Side-chain changes in a minibinder against COP9 signalosome complex subunit 3-like

The binder covered a mostly helical surface of COP9 signalosome complex subunit 3-like from Bilateria, where aliphatic and aromatic side chains lay among polar residues and a few loops. All structures and binding outcomes described here were computed rather than measured.

Target sequence, possibly one domain of the protein: AITTPAMAVSHIMLESYKKYILVSLILLGKVQQLPKYTSQIVGRFIKPLSNAYHELAQVYATNKPSELRNLVNKHSEMFNRDNNMGLVKQCLSSLYKKNIQRLTKVRRLLLGFWHHCSSEG

Starting sequence of the 66-residue minibinder: HMSEAEEAALLLELAKAMAVFFIHRGMTNNIAREGKANGTYDPEKDRRRRAILRELRARVERLMAQ

Computed backbone of the complex, before any changes:
Amino acid sequence: AITTPAMAVSHIMLESYKKYILVSLILLGKVQQLPKYTSQIVGRFIKPLSNAYHELAQVYATNKPSELRNLVNKHSEMFNRDNNMGLVKQCLSSLYKKNIQRLTKVRRLLLGFWHHCSSEG
Amino acid sequence: HMSEAEEAALLLELAKAMAVFFIHRGMTNNIAREGKANGTYDPEKDRRRRAILRELRARVERLMAQ
Repeated sequence: AITTPAMAVSHIMLESYKKYILVSLILLGKVQQLPKYTSQIVGRFIKPLSNAYHELAQVYATNKPSELRNLVNKHSEMFNRDNNMGLVKQCLSSLYKKNIQRLTKVRRLLLGFWHHCSSEG
Repeated sequence: HMSEAEEAALLLELAKAMAVFFIHRGMTNNIAREGKANGTYDPEKDRRRRAILRELRARVERLMAQ
């Protein structure tokens, strides 16, 4: 049987939210709110399981690259286990300057994630 | 041809649509699984939720085609 909140969240739900945070930081510089129904699910079940990513967003807002780098190093094992270090490194580079190659990498990562995870129909 | 600003906006919308789809799919699957286990499964509501999932998937795929 499923216990309540922790059992209600699949890894794919959590991974998609984590990637959304990172893409939002890379492309917009802040975490944009998801639609109301989705935002309610996130707040109740997903946000408690994604604290390091919200911490990343908080430090990103300080616009201090060295502090962001220190945070990335602090959570590096977790970002690697999540297969998100590529996007996290793009968050770092977005504080230094934007470039066209960053958009190509984001597109490639999103397409790969979709192809891997969307097949259930 | 798409500008850098237009492509960034498209990719952000794509990431948003994908998150909405996967979160909604996860909840739909959880509700169905729990309903079958505890006798509250409602196949009519499940069909409606899955119809929404098809619409959400279609939005992701349209954004990907751009």

The binder's first helix supplied most of the interface, and its second helix added contacts around target Trp114. Each variant was made from and compared with the reference, meaning the best binder so far, initially the starting design.

The predicted affinity class for leucine 10 to lysine, lysine 16 to aspartate and valine 20 to tyrosine was severely compromised. In the reference, Lys16 lay against target Tyr20 and hydrogen-bonded to target Gln32, Val20 met target Pro35 and Thr38, and Leu10 grazed target Arg107. The variant could not be placed reliably. Charge reversal or crowding by the tyrosine may have been responsible, and none of the changes was kept.

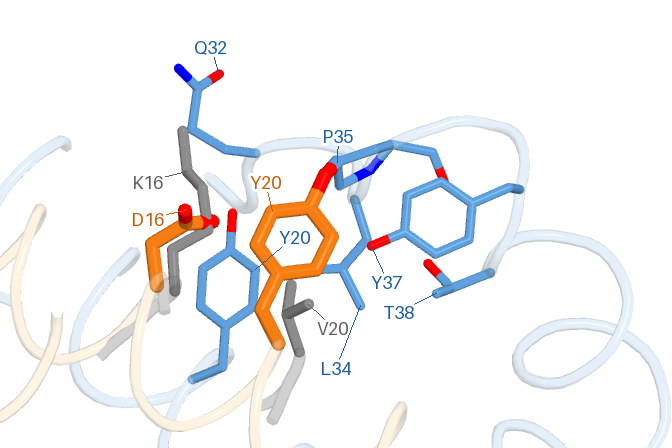
Valine 20 to tyrosine and lysine 16 to aspartate, with old side chains gray, new ones orange and target residues, including Tyr20, Gln32 and Pro35, blue. In every panel, a dashed line is a polar contact in that particular model; the text goes by what most predictions agree on, which may be fewer bonds.

The modeled complex suggested that glycine 26 to isoleucine loosened binding. Gly26 had only brushed target Met13, whereas isoleucine rested on target Ser10 and Met13, and binder Met27 reached target Met7. Farther along the helix, however, binder Leu14 and Met18 lost target Leu110 and Phe113, respectively. The added bulk may have shifted the helix, and glycine was retained.

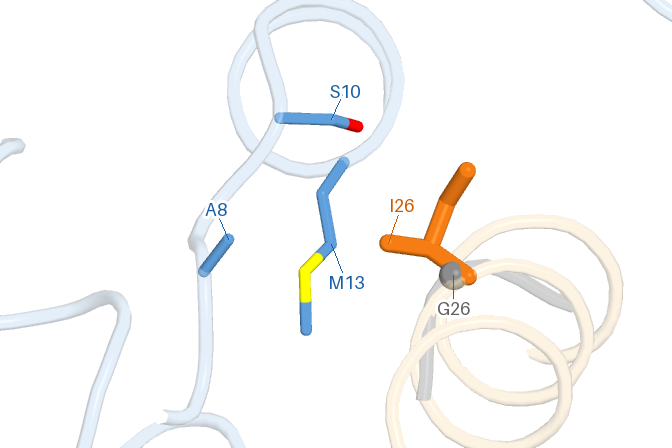
Glycine 26 to isoleucine beside target Ala8, Ser10 and Met13.

For the variant combining alanine 15 to tyrosine, alanine 19 to glutamine, phenylalanine 21 to tyrosine and arginine 57 to glutamine, predicted affinity fell sharply. Binder Ala15 had faced target Val23 and Leu110, Ala19 had faced target Tyr20, and Phe21 and Arg57 had both touched target Trp114. No dependable pose emerged, perhaps because enlarging both alanines prevented a close approach. The reference stood.

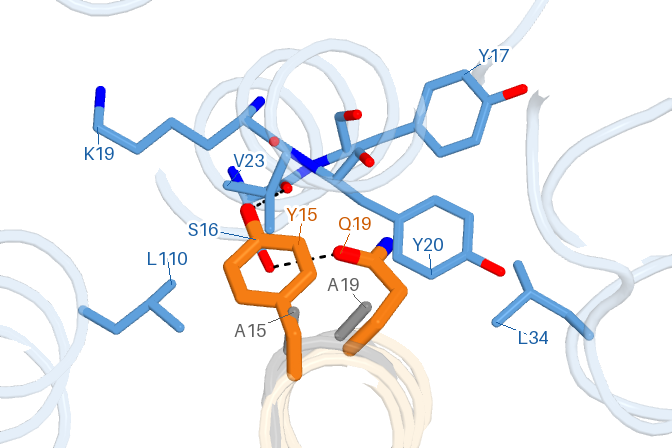
Alanine 15 to tyrosine and alanine 19 to glutamine near target Tyr20, Val23 and Leu110.

Together, leucine 11 to phenylalanine, leucine 12 to phenylalanine, isoleucine 23 to leucine and histidine 24 to phenylalanine were computed to reduce affinity. Binder Leu11 had covered target Leu103, Val106 and Arg107, and Leu12 target Ser24 and Leu28. Binder Ile23 had nestled among target Met13, Thr38, Ile41 and Ile46, with His24 on target Tyr37. The variant had no clear binding mode and was dropped, suggesting that shape mattered as well as hydrophobicity.

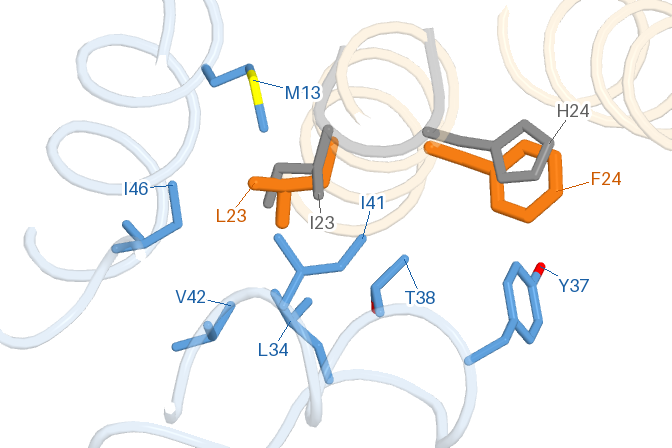
Isoleucine 23 to leucine and histidine 24 to phenylalanine near target Met13, Tyr37 and Ile41.

The arginine 57 to lysine variant behaved in the model as roughly equivalent to the reference, which was retained. Lysine still lay against target Trp114 but lacked arginine's hydrogen bond to the backbone of target Ser118, so that bond appeared to contribute little.

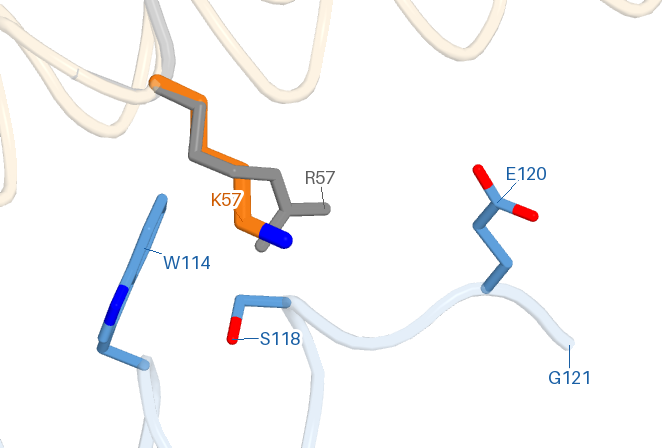
Arginine 57 to lysine beside target Trp114 and Ser118.

Predicted affinity for glutamate 7 to tyrosine, phenylalanine 21 to leucine, glycine 26 to leucine and arginine 33 to valine was badly compromised. Binder Glu7 had touched target Leu103 and formed a salt bridge with target Arg107, while Arg33 had no steady partner. The variant lacked a trustworthy pose and was discarded. Removing the acid, losing the ring beside target Trp114 or crowding target Met13 could each have contributed.

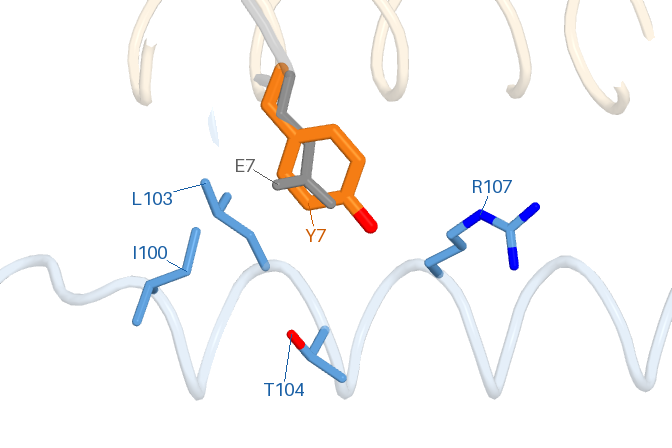
Glutamate 7 to tyrosine near target Leu103 and Arg107.

Modeling suggested that arginine 49 to lysine tightened binding, and this variant became the reference. Neither side chain at this second-helix position engaged the target consistently, so the contacts did not explain the gain.

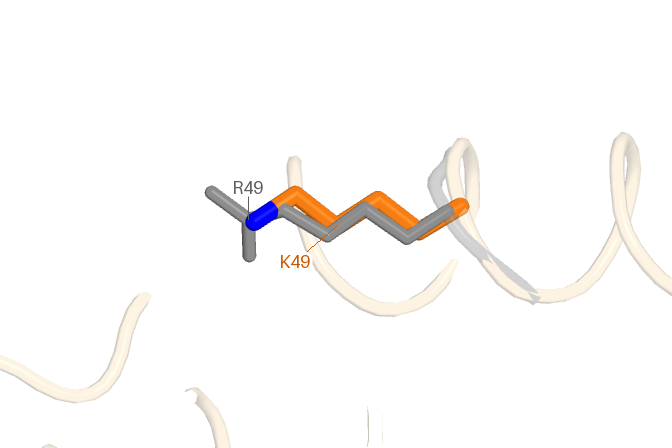
Arginine 49 to lysine, with no target residue close enough to draw.

With lysine 16 to tryptophan, expected affinity fell steeply. Tryptophan kept the contact with target Tyr20 and reached target Leu34 and Pro35, while binder Leu12 gained target Leu27. However, the hydrogen bond to target Gln32 disappeared, and binder Val20 parted from target Thr38. A flexible, positively charged side chain may have suited this loop edge better than a rigid ring, and lysine stayed.

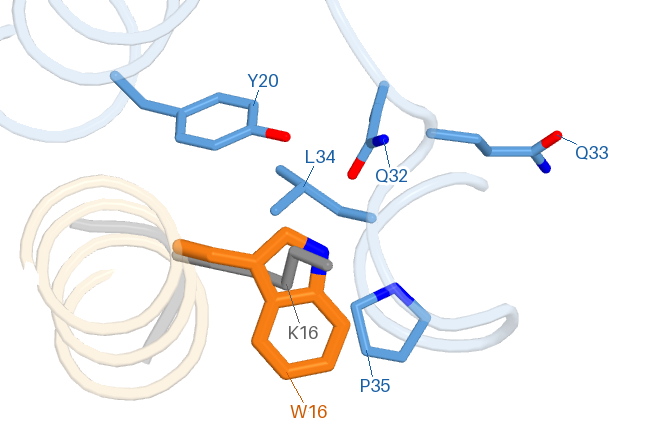
Lysine 16 to tryptophan among target Tyr20, Gln32, Leu34 and Pro35.

The combination of histidine 24 to asparagine, asparagine 29 to lysine and leucine 56 to lysine was predicted to enhance affinity and became the reference. Like the histidine in the preceding reference, Asn24 lay on target Tyr37 and hydrogen-bonded to target Thr38. Binder Lys29 just reached target Gly121, and position 56 remained without a steady contact. Nearby, binder Ile23 gained target Tyr17, and Met27 exchanged target Met13 for Phe45. This repacking may have helped, but no single change could be credited.

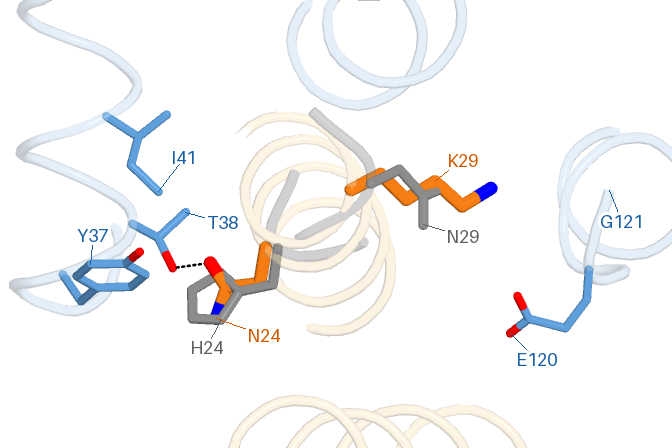
Histidine 24 to asparagine and asparagine 29 to lysine near target Tyr37, Thr38, Glu120 and Gly121.

The leucine 10 to arginine variant behaved as a poorer binder in the prediction and was set aside. Neither residue held a stable contact with the target, leaving the loss unexplained.

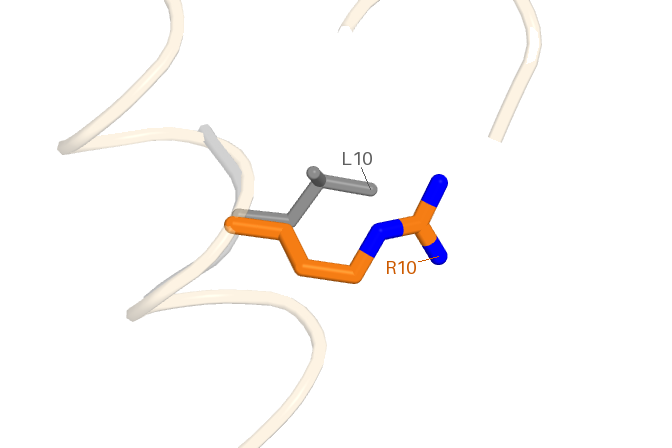
Leucine 10 to arginine, with no target residue near enough to show.

Computed affinity for glutamate 4 to aspartate, isoleucine 23 to leucine and isoleucine 31 to proline was greatly compromised. Binder Glu4 had met target Leu103, Ile23 had occupied its largely hydrophobic site, and Ile31 had skimmed target Tyr37. No reliable complex was obtained, and the reference was kept. Proline may have disrupted the first helix, although leucine 23, now present in two poorer variants, was also suspect.

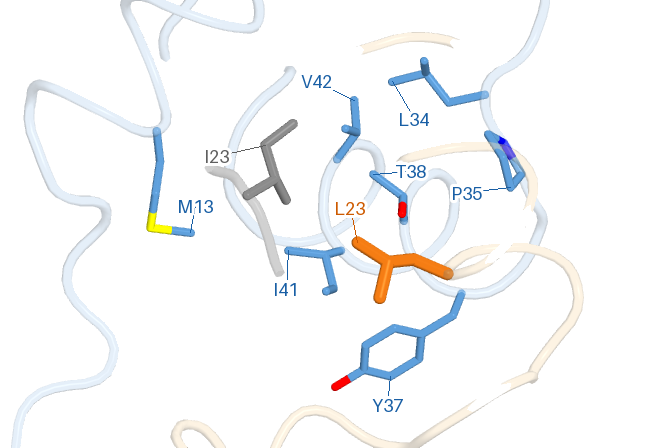
Isoleucine 23 to leucine, overlaid on the reference pose near target Met13, Thr38 and Ile41.

The model suggested that glutamate 4 to methionine, alanine 15 to phenylalanine, phenylalanine 22 to isoleucine and methionine 64 to glutamine greatly loosened binding. Binder Phe22 had sat among target Ile12, Ser16, Phe113, Trp114, Cys117 and Ser118, and Met64 against target Leu111 and Trp114. The variant's placement was uncertain, and it was not kept. Losing the enclosed ring was a plausible cause, though it was not tested alone.

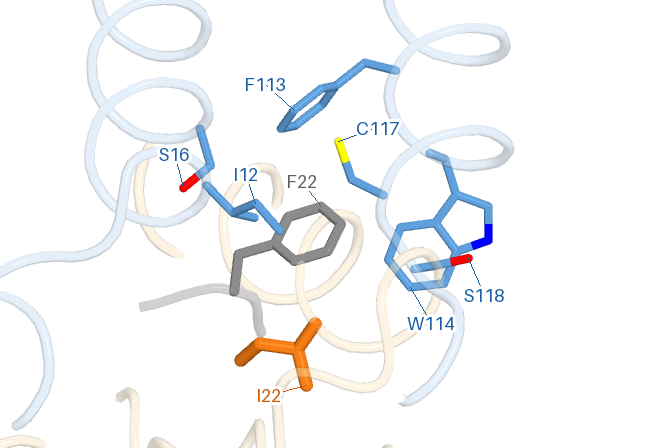
Phenylalanine 22 to isoleucine, overlaid on the reference pose near target Ile12, Phe113 and Trp114.

For asparagine 24 to phenylalanine, glycine 26 to alanine and asparagine 30 to alanine, predicted affinity fell far below that of the reference, which remained in place. Binder Ala26 settled on target Met13, but Phe24 held neither target Tyr37 nor Thr38, and Ala30 lacked the hydrogen bond to the backbone of target Ala8. Binder Ile23, Arg25 and Met27 also lost target Tyr17, Ser119 and Phe45, respectively. The asparagines' hydrogen bonds may have helped seat this stretch of helix.

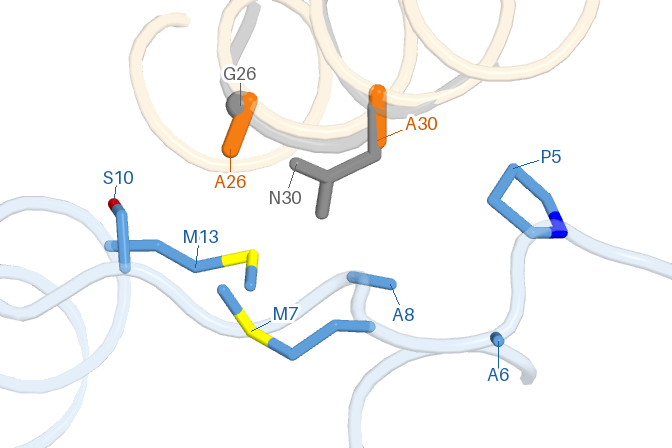
Asparagine 30 to alanine and glycine 26 to alanine near target Ala8, Ser10 and Met13.

Jointly, glutamate 4 to lysine, leucine 10 to arginine, alanine 15 to methionine and arginine 48 to lysine enhanced modeled affinity, and all were carried forward. Binder Met15 kept alanine's contacts with target Val23 and Leu110 and extended to target Lys19 and Tyr20, while Leu11 gained target Leu27 and Leu110. Binder Lys4 largely withdrew from target Leu103, and positions 10 and 48 still had no steady partners. Since arginine 10 alone had been unfavorable, space-filling by the flexible methionine was a likely, though unisolated, explanation.

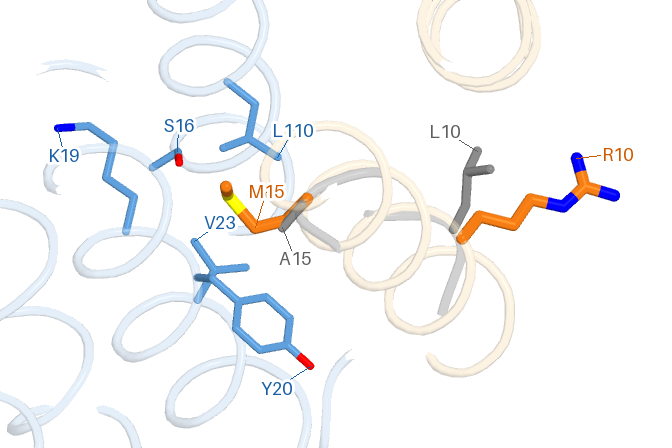
Alanine 15 to methionine and leucine 10 to arginine, with target Lys19, Tyr20, Val23 and Leu110.

The glutamate 7 to leucine variant behaved as a much weaker predicted binder, with no dependable pose, and was dropped. In the reference, Glu7 touched target Leu103 without its earlier salt bridge, so the contacts did not readily explain the loss. As tyrosine here had also appeared in a much poorer variant, charge or polarity may have mattered.

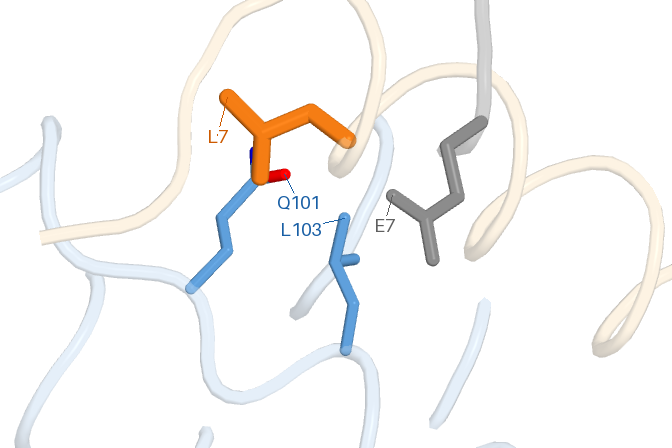
Glutamate 7 to leucine, overlaid on the reference pose near target Gln101 and Leu103.

The predicted affinity class for lysine 29 to tyrosine was essentially unaltered, and lysine was retained. In the reference, Lys29 formed a salt bridge with target Glu120, which tyrosine only grazed. That charge pair apparently added little, as is common for salt bridges exposed to water.

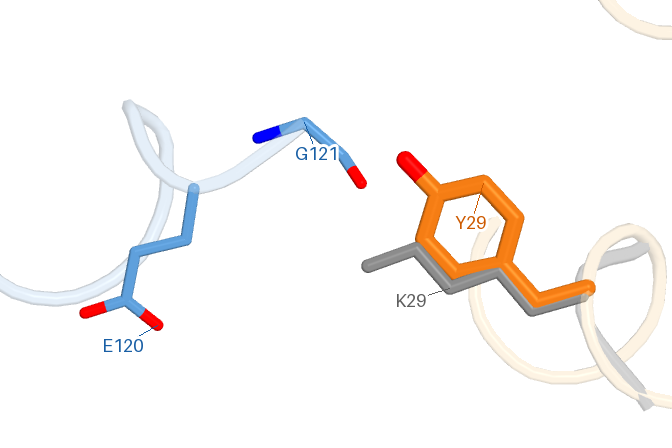
Lysine 29 to tyrosine beside target Glu120 and Gly121.

The best design overall differed from the start by Lys4, Arg10, Met15, Asn24, Lys29, Lys48, Lys49 and Lys56. It was predicted to bind far better than the starting design, with a confidently modeled interface.

Final sequence: HMSKAEEAARLLELMKAMAVFFINRGMTKNIAREGKANGTYDPEKDRKKRAILREKRARVERLMAQ

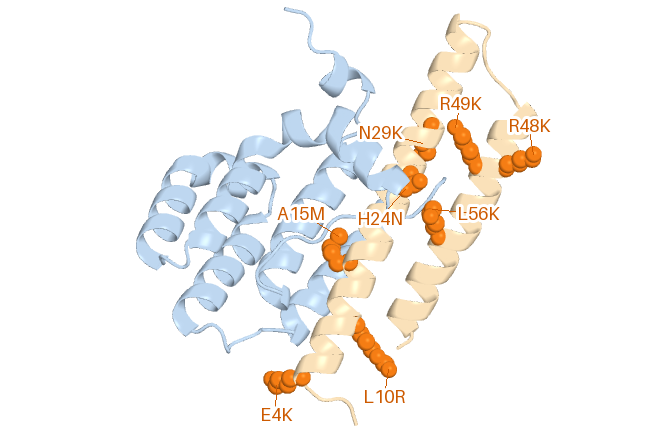
The whole final complex, with the target pale blue, the binder pale orange and side chains differing from the start as orange spheres.

Overall, the predictions favored a hydrophobic face on the binder's first helix: aliphatic Leu11, Leu12 and Ile23, flexible Met15, Met18 and Met27, and aromatic Phe22. Binder Phe21, Val60, Met64 and either arginine or lysine at 57 covered target Trp114. Around this core, the predictions favored keeping binder Glu7 and Lys16, glycine at 26, and hydrogen-bonding side chains at 24 and 30, while position 29 accepted lysine or tyrosine. They disfavored leucine at 7, tryptophan at 16, isoleucine at 26 and, on its own, arginine at 10. Aromatic rings at 15, isoleucine at 22, leucine at 23, phenylalanine at 24 and proline at 31 also looked unfavorable, although each was tested only alongside other changes.